# Variants of an antibody Fv against a muconolactone isomerase domain

The starting design was an antibody Fv modelled against a bacterial muconolactone isomerase domain-containing protein.

Target sequence: MKILALEVENPACAQTVNPELLREEALAVKQLMQAGWIREIYFHAEAHTAVIVMEAQDRSEAEAFLFGLPLVRSGAIRFDIIPLEPYDGFNRLL

Starting design: VH: QITLKESGPTLVKPTQTLTLTCTVSGFSLTEYIVHWIRQPPGKALEWLGVILPSGSTLYNAAFMSRLTITKDNSKNQVVLTMNNMDPVDTATYYCARSDTTTYSLDYWGQGTLVTVSS VL: DIQMTQSPSSLSASVGDRVTITCKASQGVLDNVAWYQQKPGKAPKLLIYDATNRETGVPDRFSGSGYGTDFTFTISSLQPEDIATYFCQQHFLPRYTFGQGTKLEIK

Co-folded model of the target and the binder:
Amino acid sequence: MKILALEVENPACAQTVNPELLREEALAVKQLMQAGWIREIYFHAEAHTAVIVMEAQDRSEAEAFLFGLPLVRSGAIRFDIIPLEPYDGFNRLL
Amino acid sequence: QITLKESGPTLVKPTQTLTLTCTVSGFSLTEYIVHWIRQPPGKALEWLGVILPSGSTLYNAAFMSRLTITKDNSKNQVVLTMNNMDPVDTATYYCARSDTTTYSLDYWGQGTLVTVSS
Amino acid sequence: DIQMTQSPSSLSASVGDRVTITCKASQGVLDNVAWYQQKPGKAPKLLIYDATNRETGVPDRFSGSGYGTDFTFTISSLQPEDIATYFCQQHFLPRYTFGQGTKLEIK
Repeated sequence: MKILALEVENPACAQTVNPELLREEALAVKQLMQAGWIREIYFHAEAHTAVIVMEAQDRSEAEAFLFGLPLVRSGAIRFDIIPLEPYDGFNRLL
Repeated sequence: QITLKESGPTLVKPTQTLTLTCTVSGFSLTEYIVHWIRQPPGKALEWLGVILPSGSTLYNAAFMSRLTITKDNSKNQVVLTMNNMDPVDTATYYCARSDTTTYSLDYWGQGTLVTVSS
Repeated sequence: DIQMTQSPSSLSASVGDRVTITCKASQGVLDNVAWYQQKPGKAPKLLIYDATNRETGVPDRFSGSGYGTDFTFTISSLQPEDIATYFCQQHFLPRYTFGQGTKLEIK
């Protein structure tokens, strides 16, 4: 299923972020993309928070993979996880 | 202070459902990850699955069709349910914890041997 | 899943010897490798986490190194009580896989 994951910053842990941690985060994201779990990744244009499109079996699998990301493990961020269904509104045209 | 203990049947018949309970003490299931791992006699450790503080689960792909992990935070219990047991599932079953930072397994239960035979 | 290939599968050494065990990940895992000791009839015990960090109460003769795909576990001077099976585990991505183990014996 498709899953939308939206980064939420944790202001209490903002000091855990440094250039090496950001590099490790980028490497982890690259590996999740190469494995096919992350399909697309963007930054919110104003907030500069991550927007991730994932393919996973369910919400729990997506959460477990995101839980392994360096910034999540440091406590600096979490993700709001939004499972998606196919758009079925076109059925109204039948 | 920190303990995990596996409990349940030590003998099951082929096709039966195994239910094991991990009872924890000295830490909160709302803060720590609990893993289930098994070890067939004389063989390597096999990771079965996890339950996160949130209640979200992830299973080893080889077992996900017949494996369920649940928990009750107020009872300090994590439950493993494994359907359709087979003699090849004979193993010592462990529960172990990890924190959300390192994910290394710092405390293990003593393990319980489950024998699957007629 | 990330495969962990551990070698050797068994090892025989004398008291006082330096013992080295290696673990290779099928893809990069940063420093997210743990090492466990399992004595016969006992649950595994965590020795090393994040490739190099000794767990509290672990003797100084145990050490680990590595980053990325290649990891090494070392006993600097083997003691009789170190007879055990040793396992590596990657804890980088979910489905945290174990190596197949190394059985260590004393000559």

All structures and outcomes here came from computation, not experiment. Binder residues carry HC (heavy chain) or LC (light chain), and unprefixed residues belong to the target. Numbering is sequential along each chain.

The Fv sat on a mostly helical surface. HC I33, HC L52, HC T100 and HC Y103 gathered around F67, while HC S54 and HC S56 hydrogen-bonded to E63. CDR-L3 lay across A28, Q31, L32, A64 and F65, with LC R95 forming a salt bridge to E61. Both chains reached R73.

1. LC D31K + LC N32Y replaced an aspartate with no lasting contact and an asparagine hydrogen-bonded to R73. The change was predicted to help binding, and the variant became the current lead. LC Y32 rested against R73, LC K31 grazed E24, and LC F92 gained a backbone hydrogen bond to R73. An aromatic face suits arginine, though the charge reversal near E24 may also have contributed.

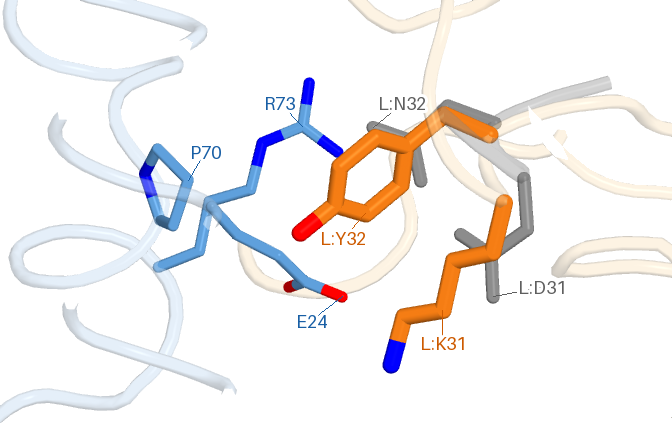
LC D31K + LC N32Y near E24, P70 and R73, with old side chains gray, new ones orange and target residues blue. Each close-up shows one of several predicted models, with close polar atoms joined by dashes; the discussion ignores those that don't recur across predictions.

2. HC T100V + LC F92Q altered a threonine touching F67 and a phenylalanine lying against A28 and Q31. As a result, predicted affinity decreased. The valine still met F67, but the glutamine only skimmed the target, so lost ring packing was a plausible cost.

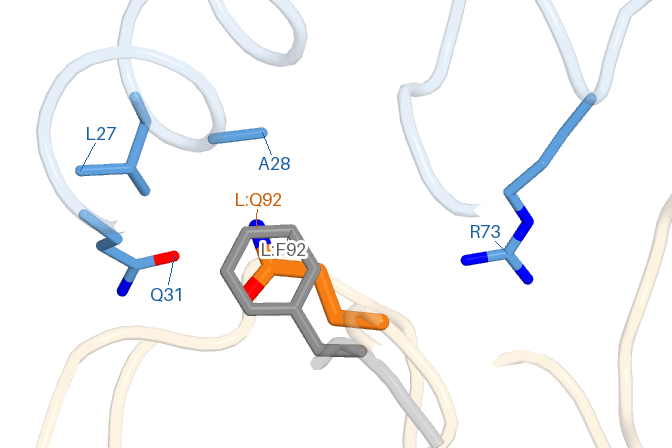
LC F92Q with L27, A28, Q31 and R73.

3. HC I33D + HC T100N changed two residues flanking F67. The computed verdict was an impaired binder. The aspartate hardly reached F67 and the asparagine lost contact, suggesting that these polar groups made poor partners for a hydrophobic ring.

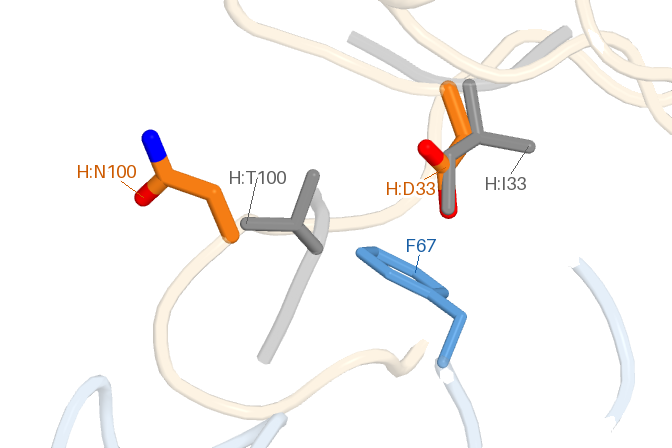
HC I33D + HC T100N beside F67.

4. HC L58R + LC H91E replaced a leucine against E61 and A64 and a histidine whose backbone bonded to R73. Computed against the current lead, the outcome was strongly negative for binding. The variant could not be placed reliably on the target, leaving no contacts to explain the loss.

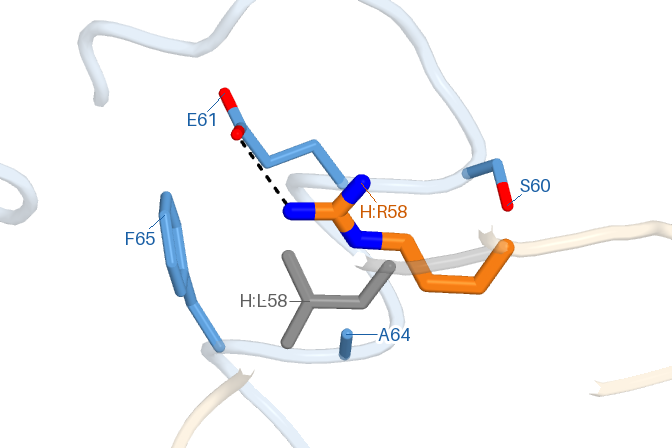
HC L58R with S60, E61, A64 and F65.

5. HC T57Y + LC F92M changed a threonine at the fringe of S60 and E61, and the ring against A28 and Q31. Afterwards, the binder showed a predicted loss in affinity. The tyrosine stayed peripheral, while the methionine kept Q31 and the backbone bond to R73 but lost A28, perhaps fitting that surface less well.

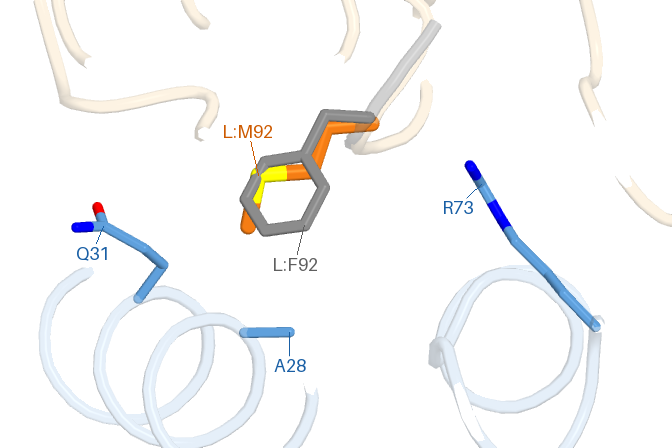
LC F92M with A28, Q31 and R73.

6. HC S54G + LC R95K replaced a serine hydrogen-bonded to E63 and an arginine that only brushed W37 and E61 in the current lead. Introducing them brought a decline in modelled binding. Neither new residue held a contact, and LC F92 lost its bond to R73. Removing the hydroxyl that served E63 probably contributed.

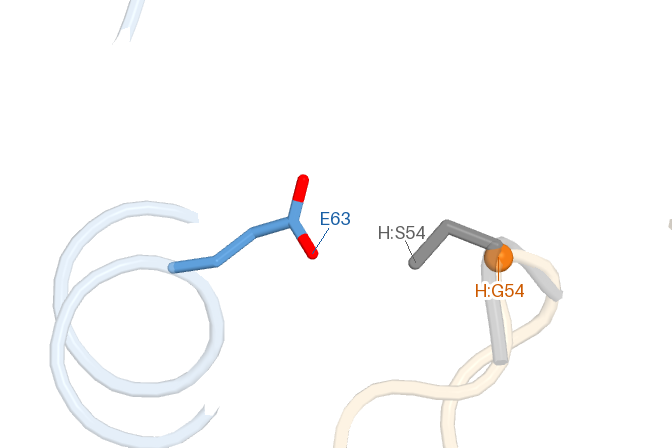
HC S54G beside E63.

7. HC L58I + HC T101E altered the leucine against E61 and A64 and a threonine lightly touching R73. The change was predicted to be about neutral for binding and was not kept. The isoleucine retained A64, and the glutamate lay against R73, bonding through its backbone. Several heavy-chain contacts with F67 disappeared, possibly cancelling the gains.

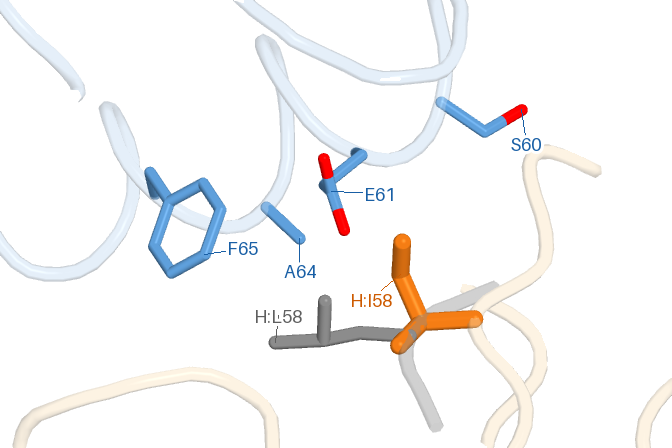
HC L58I with S60, E61, A64 and F65.

8. HC L58R + HC Y103F changed the same leucine and a tyrosine that touched F67 and R73 and hydrogen-bonded to the F67 backbone. As a result, predicted affinity fell sharply. No dependable binding arrangement emerged. Phenylalanine lacks tyrosine's hydroxyl, but neither mutation could be singled out.

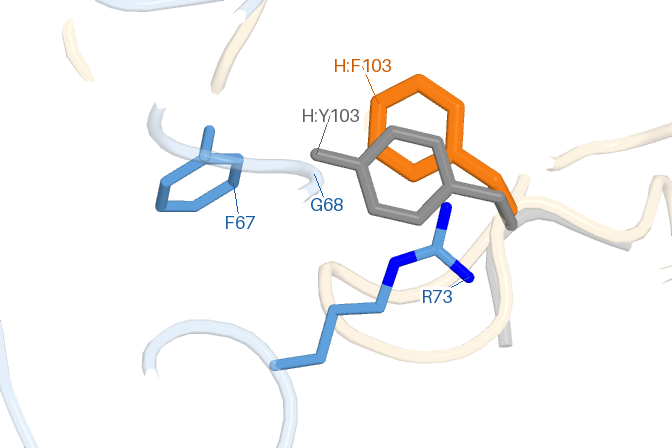
HC Y103F laid onto the earlier design's pose, with F67, G68 and R73.

9. LC F92M + LC L93W replaced neighbours that together covered A28, Q31 and L32. The verdict was a weaker predicted binder. The tryptophan reached A28, L32, F65 and G68 and hydrogen-bonded to Q31, but the methionine lost Q31 and HC T100 left F67. The larger side chain's contacts apparently did not repay those losses.

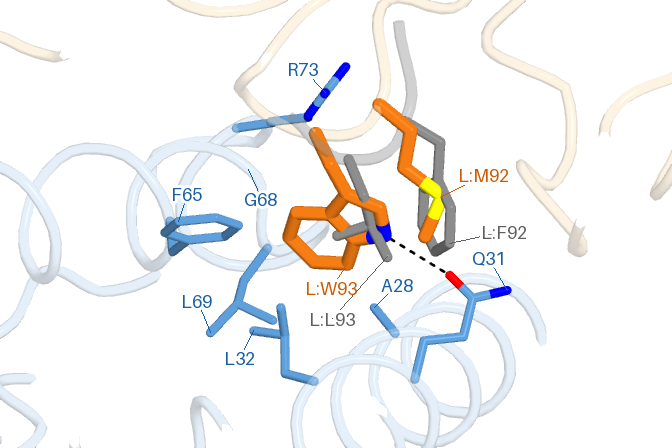
LC F92M + LC L93W with A28, Q31, L32, F65, G68 and R73.

10. LC L93G + LC R95H changed the leucine against Q31 and L32 and the arginine loosely near W37 and E61. Relative to the current lead, the computed outcome was negative for binding. Neither replacement engaged the target, and HC I33 lost F67. Glycine probably left the L32 patch uncovered and may have loosened the loop.

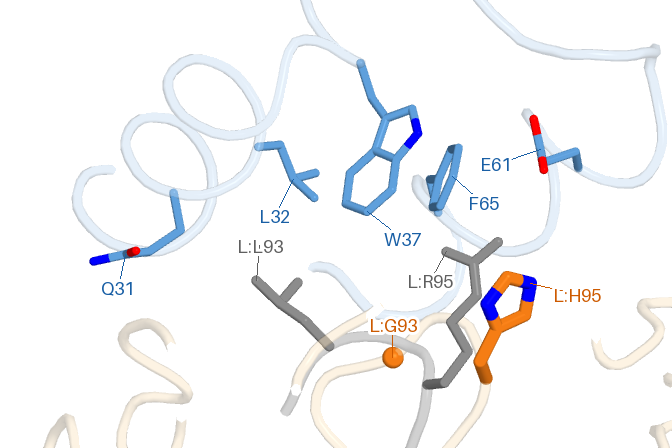
LC L93G + LC R95H with Q31, L32, W37, E61 and F65.

11. HC S56Q + LC H91Y replaced a serine that touched S60 and bonded to E63, and the histidine bonded through its backbone to R73. Afterwards, the binder showed a large loss in expected affinity. Its position on the target was uncertain, so crowding by the larger side chains remained only a guess.

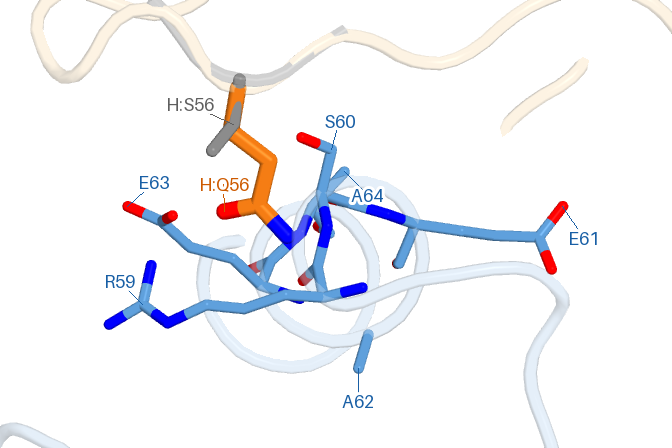
HC S56Q laid onto the earlier design's pose, with target residues R59 through A64.

12. LC F92S + LC L93Q again changed the pair covering A28, Q31 and L32. Introducing them gave no clear shift in predicted binding, and the current lead stood. The serine made only glancing contact, and the heavy chain loosened around F67. However, the glutamine lay against L32 and F65, and HC T101 gained a backbone bond to R73, which may have compensated.

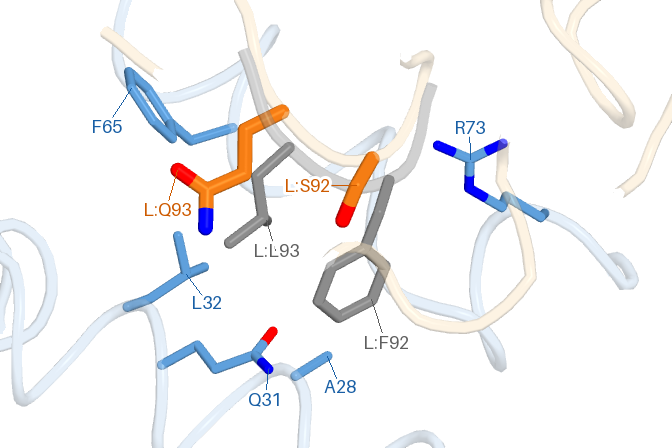
LC F92S + LC L93Q with A28, Q31, L32, F65 and R73.

13. HC Y103Q + LC Q27S replaced the tyrosine spanning F67 and R73 and a glutamine grazing Q31. The change was predicted to help binding, and this variant became the current lead. HC Q103 kept the bond to the F67 backbone and the contact with R73, while HC T101 and HC T102 gained backbone bonds to R73. LC S27 stayed marginal. The slimmer glutamine may have let CDR-H3 settle around R73, although it was not tested alone.

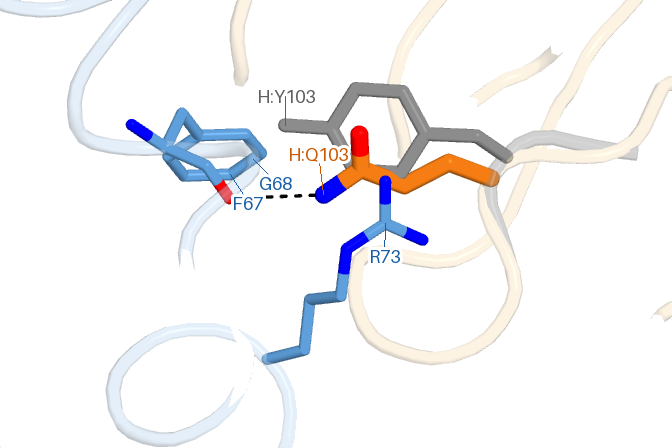
HC Y103Q with F67, G68 and R73.

14. HC T57K + HC L58R altered a threonine skimming S60 and the leucine against E61 and A64. Predicted affinity roughly held, and neither mutation was carried forward. The lysine stayed peripheral. The arginine formed a salt bridge with E61, but LC R95 lost its own, and packing at A64 and F65 thinned. One charge partner seemed simply to displace another.

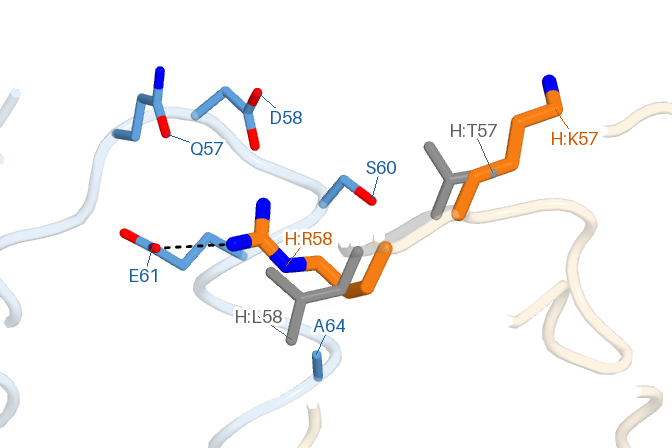
HC T57K + HC L58R with Q57, D58, S60, E61 and A64.

15. HC Q103W + LC F92M replaced the glutamine bonded to the F67 backbone and the phenylalanine contacting A28, Q31 and R73. The computed verdict was a severely impaired binder. The tryptophan touched F67 and R73 without that hydrogen bond, and the methionine kept only Q31. Weakening both loops' attachments probably outweighed a new bond from LC Y67 to R23.

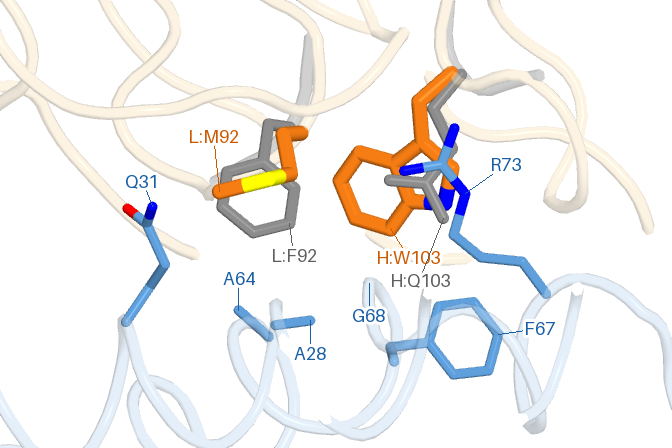
HC Q103W + LC F92M with A28, Q31, A64, F67, G68 and R73.

16. HC Q103L + LC G28D changed the same glutamine and a glycine just reaching Q31. Computed against the current lead, the outcome was essentially flat for binding, and the pair was not kept. The leucine retained R73 but lost the bond to F67. The aspartate met L27 and made a backbone bond to Q31, and HC T57 bonded to S60, perhaps balancing the losses.

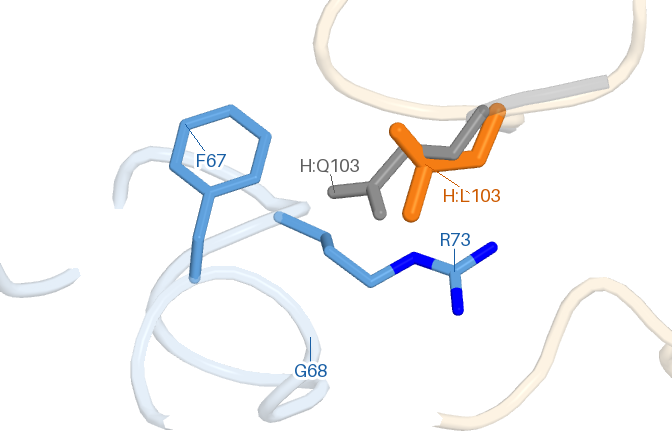
HC Q103L with F67, G68 and R73.

17. HC L58T + LC R95H replaced the leucine against E61 and A64 and the arginine salt-bridged to E61. Afterwards, the binder showed a predicted gain in affinity and became the current lead. The threonine only brushed S60, E61 and A64, and the histidine had no persistent partner. These contacts did not explain the gain, but they suggested that the salt bridge was dispensable.

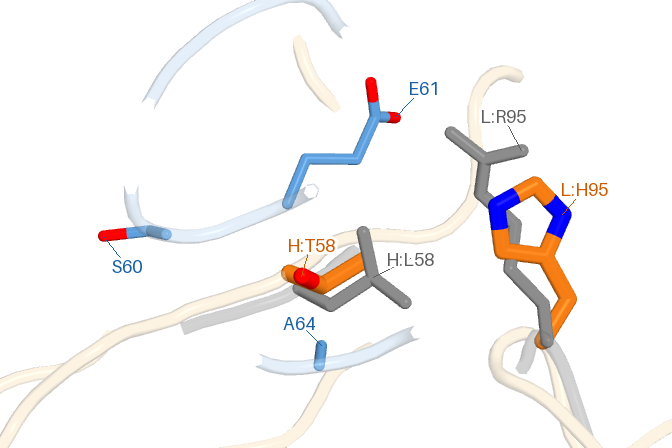
HC L58T + LC R95H with S60, E61 and A64.

18. HC Q103Y + LC H91D changed the glutamine, now bonded to both R73 and the F67 backbone, and the histidine whose backbone held R73. Introducing them brought a steep decline in modelled binding. The tyrosine touched both residues without those bonds, HC T102 lost its bond to R73, and HC L52 left A64. The aspartate kept the backbone bond. Since earlier leads had accommodated this tyrosine, the new charge may have added to the damage.

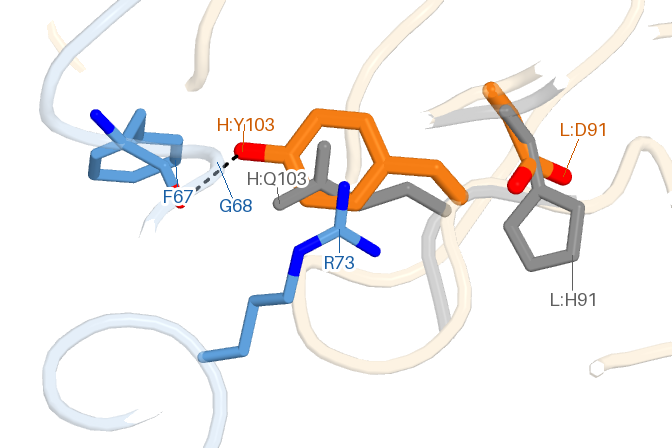
HC Q103Y + LC H91D with F67, G68 and R73.

The best design overall was the variant from trial 17, carrying HC L58T + HC Y103Q + LC Q27S + LC D31K + LC N32Y + LC R95H. It was predicted to bind far better than the start, with a confidently modelled interface.

Final design: VH: QITLKESGPTLVKPTQTLTLTCTVSGFSLTEYIVHWIRQPPGKALEWLGVILPSGSTTYNAAFMSRLTITKDNSKNQVVLTMNNMDPVDTATYYCARSDTTTQSLDYWGQGTLVTVSS VL: DIQMTQSPSSLSASVGDRVTITCKASSGVLKYVAWYQQKPGKAPKLLIYDATNRETGVPDRFSGSGYGTDFTFTISSLQPEDIATYFCQQHFLPHYTFGQGTKLEIK

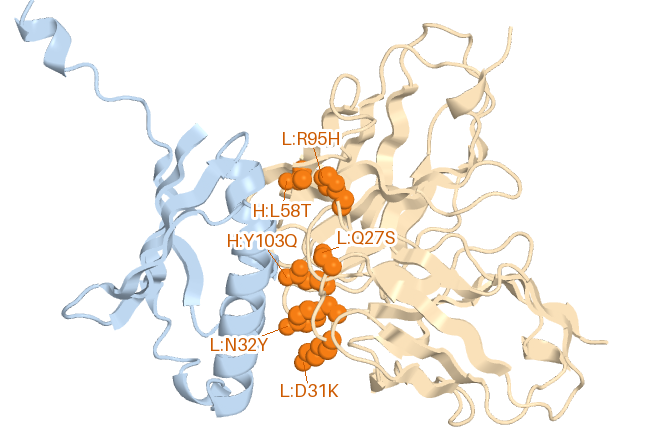
The whole final complex, with the target pale blue, the binder pale orange and side chains that differ from the start as orange spheres.

For this target, the predictions favor a binder built around F67 and R73. F67 suits nonpolar surfaces from HC I33, HC L52, HC P53 and HC T100. R73 suits an aromatic neighbour at LC 32 and backbone hydrogen bonds from HC T101, HC T102, LC H91 and LC F92. A slender, polar glutamine at HC 103 links the two sites. Around them, the predictions favor small hydroxyl side chains at HC 54 and HC 56 for E63, and hydrophobic cover from LC L30, LC F92, LC L93 and LC P94 over L27, A28, L32, A64 and F65. A salt bridge to E61 appears unnecessary.

The predictions argue against replacing LC H91, putting tryptophan at HC 103 or methionine at LC 92, placing aspartate and asparagine beside the F67 ring, or trimming HC 54 or LC 93 to glycine. Every mutation was tried with a partner, so these preferences are inferences, and some lost contacts were tolerated when others formed.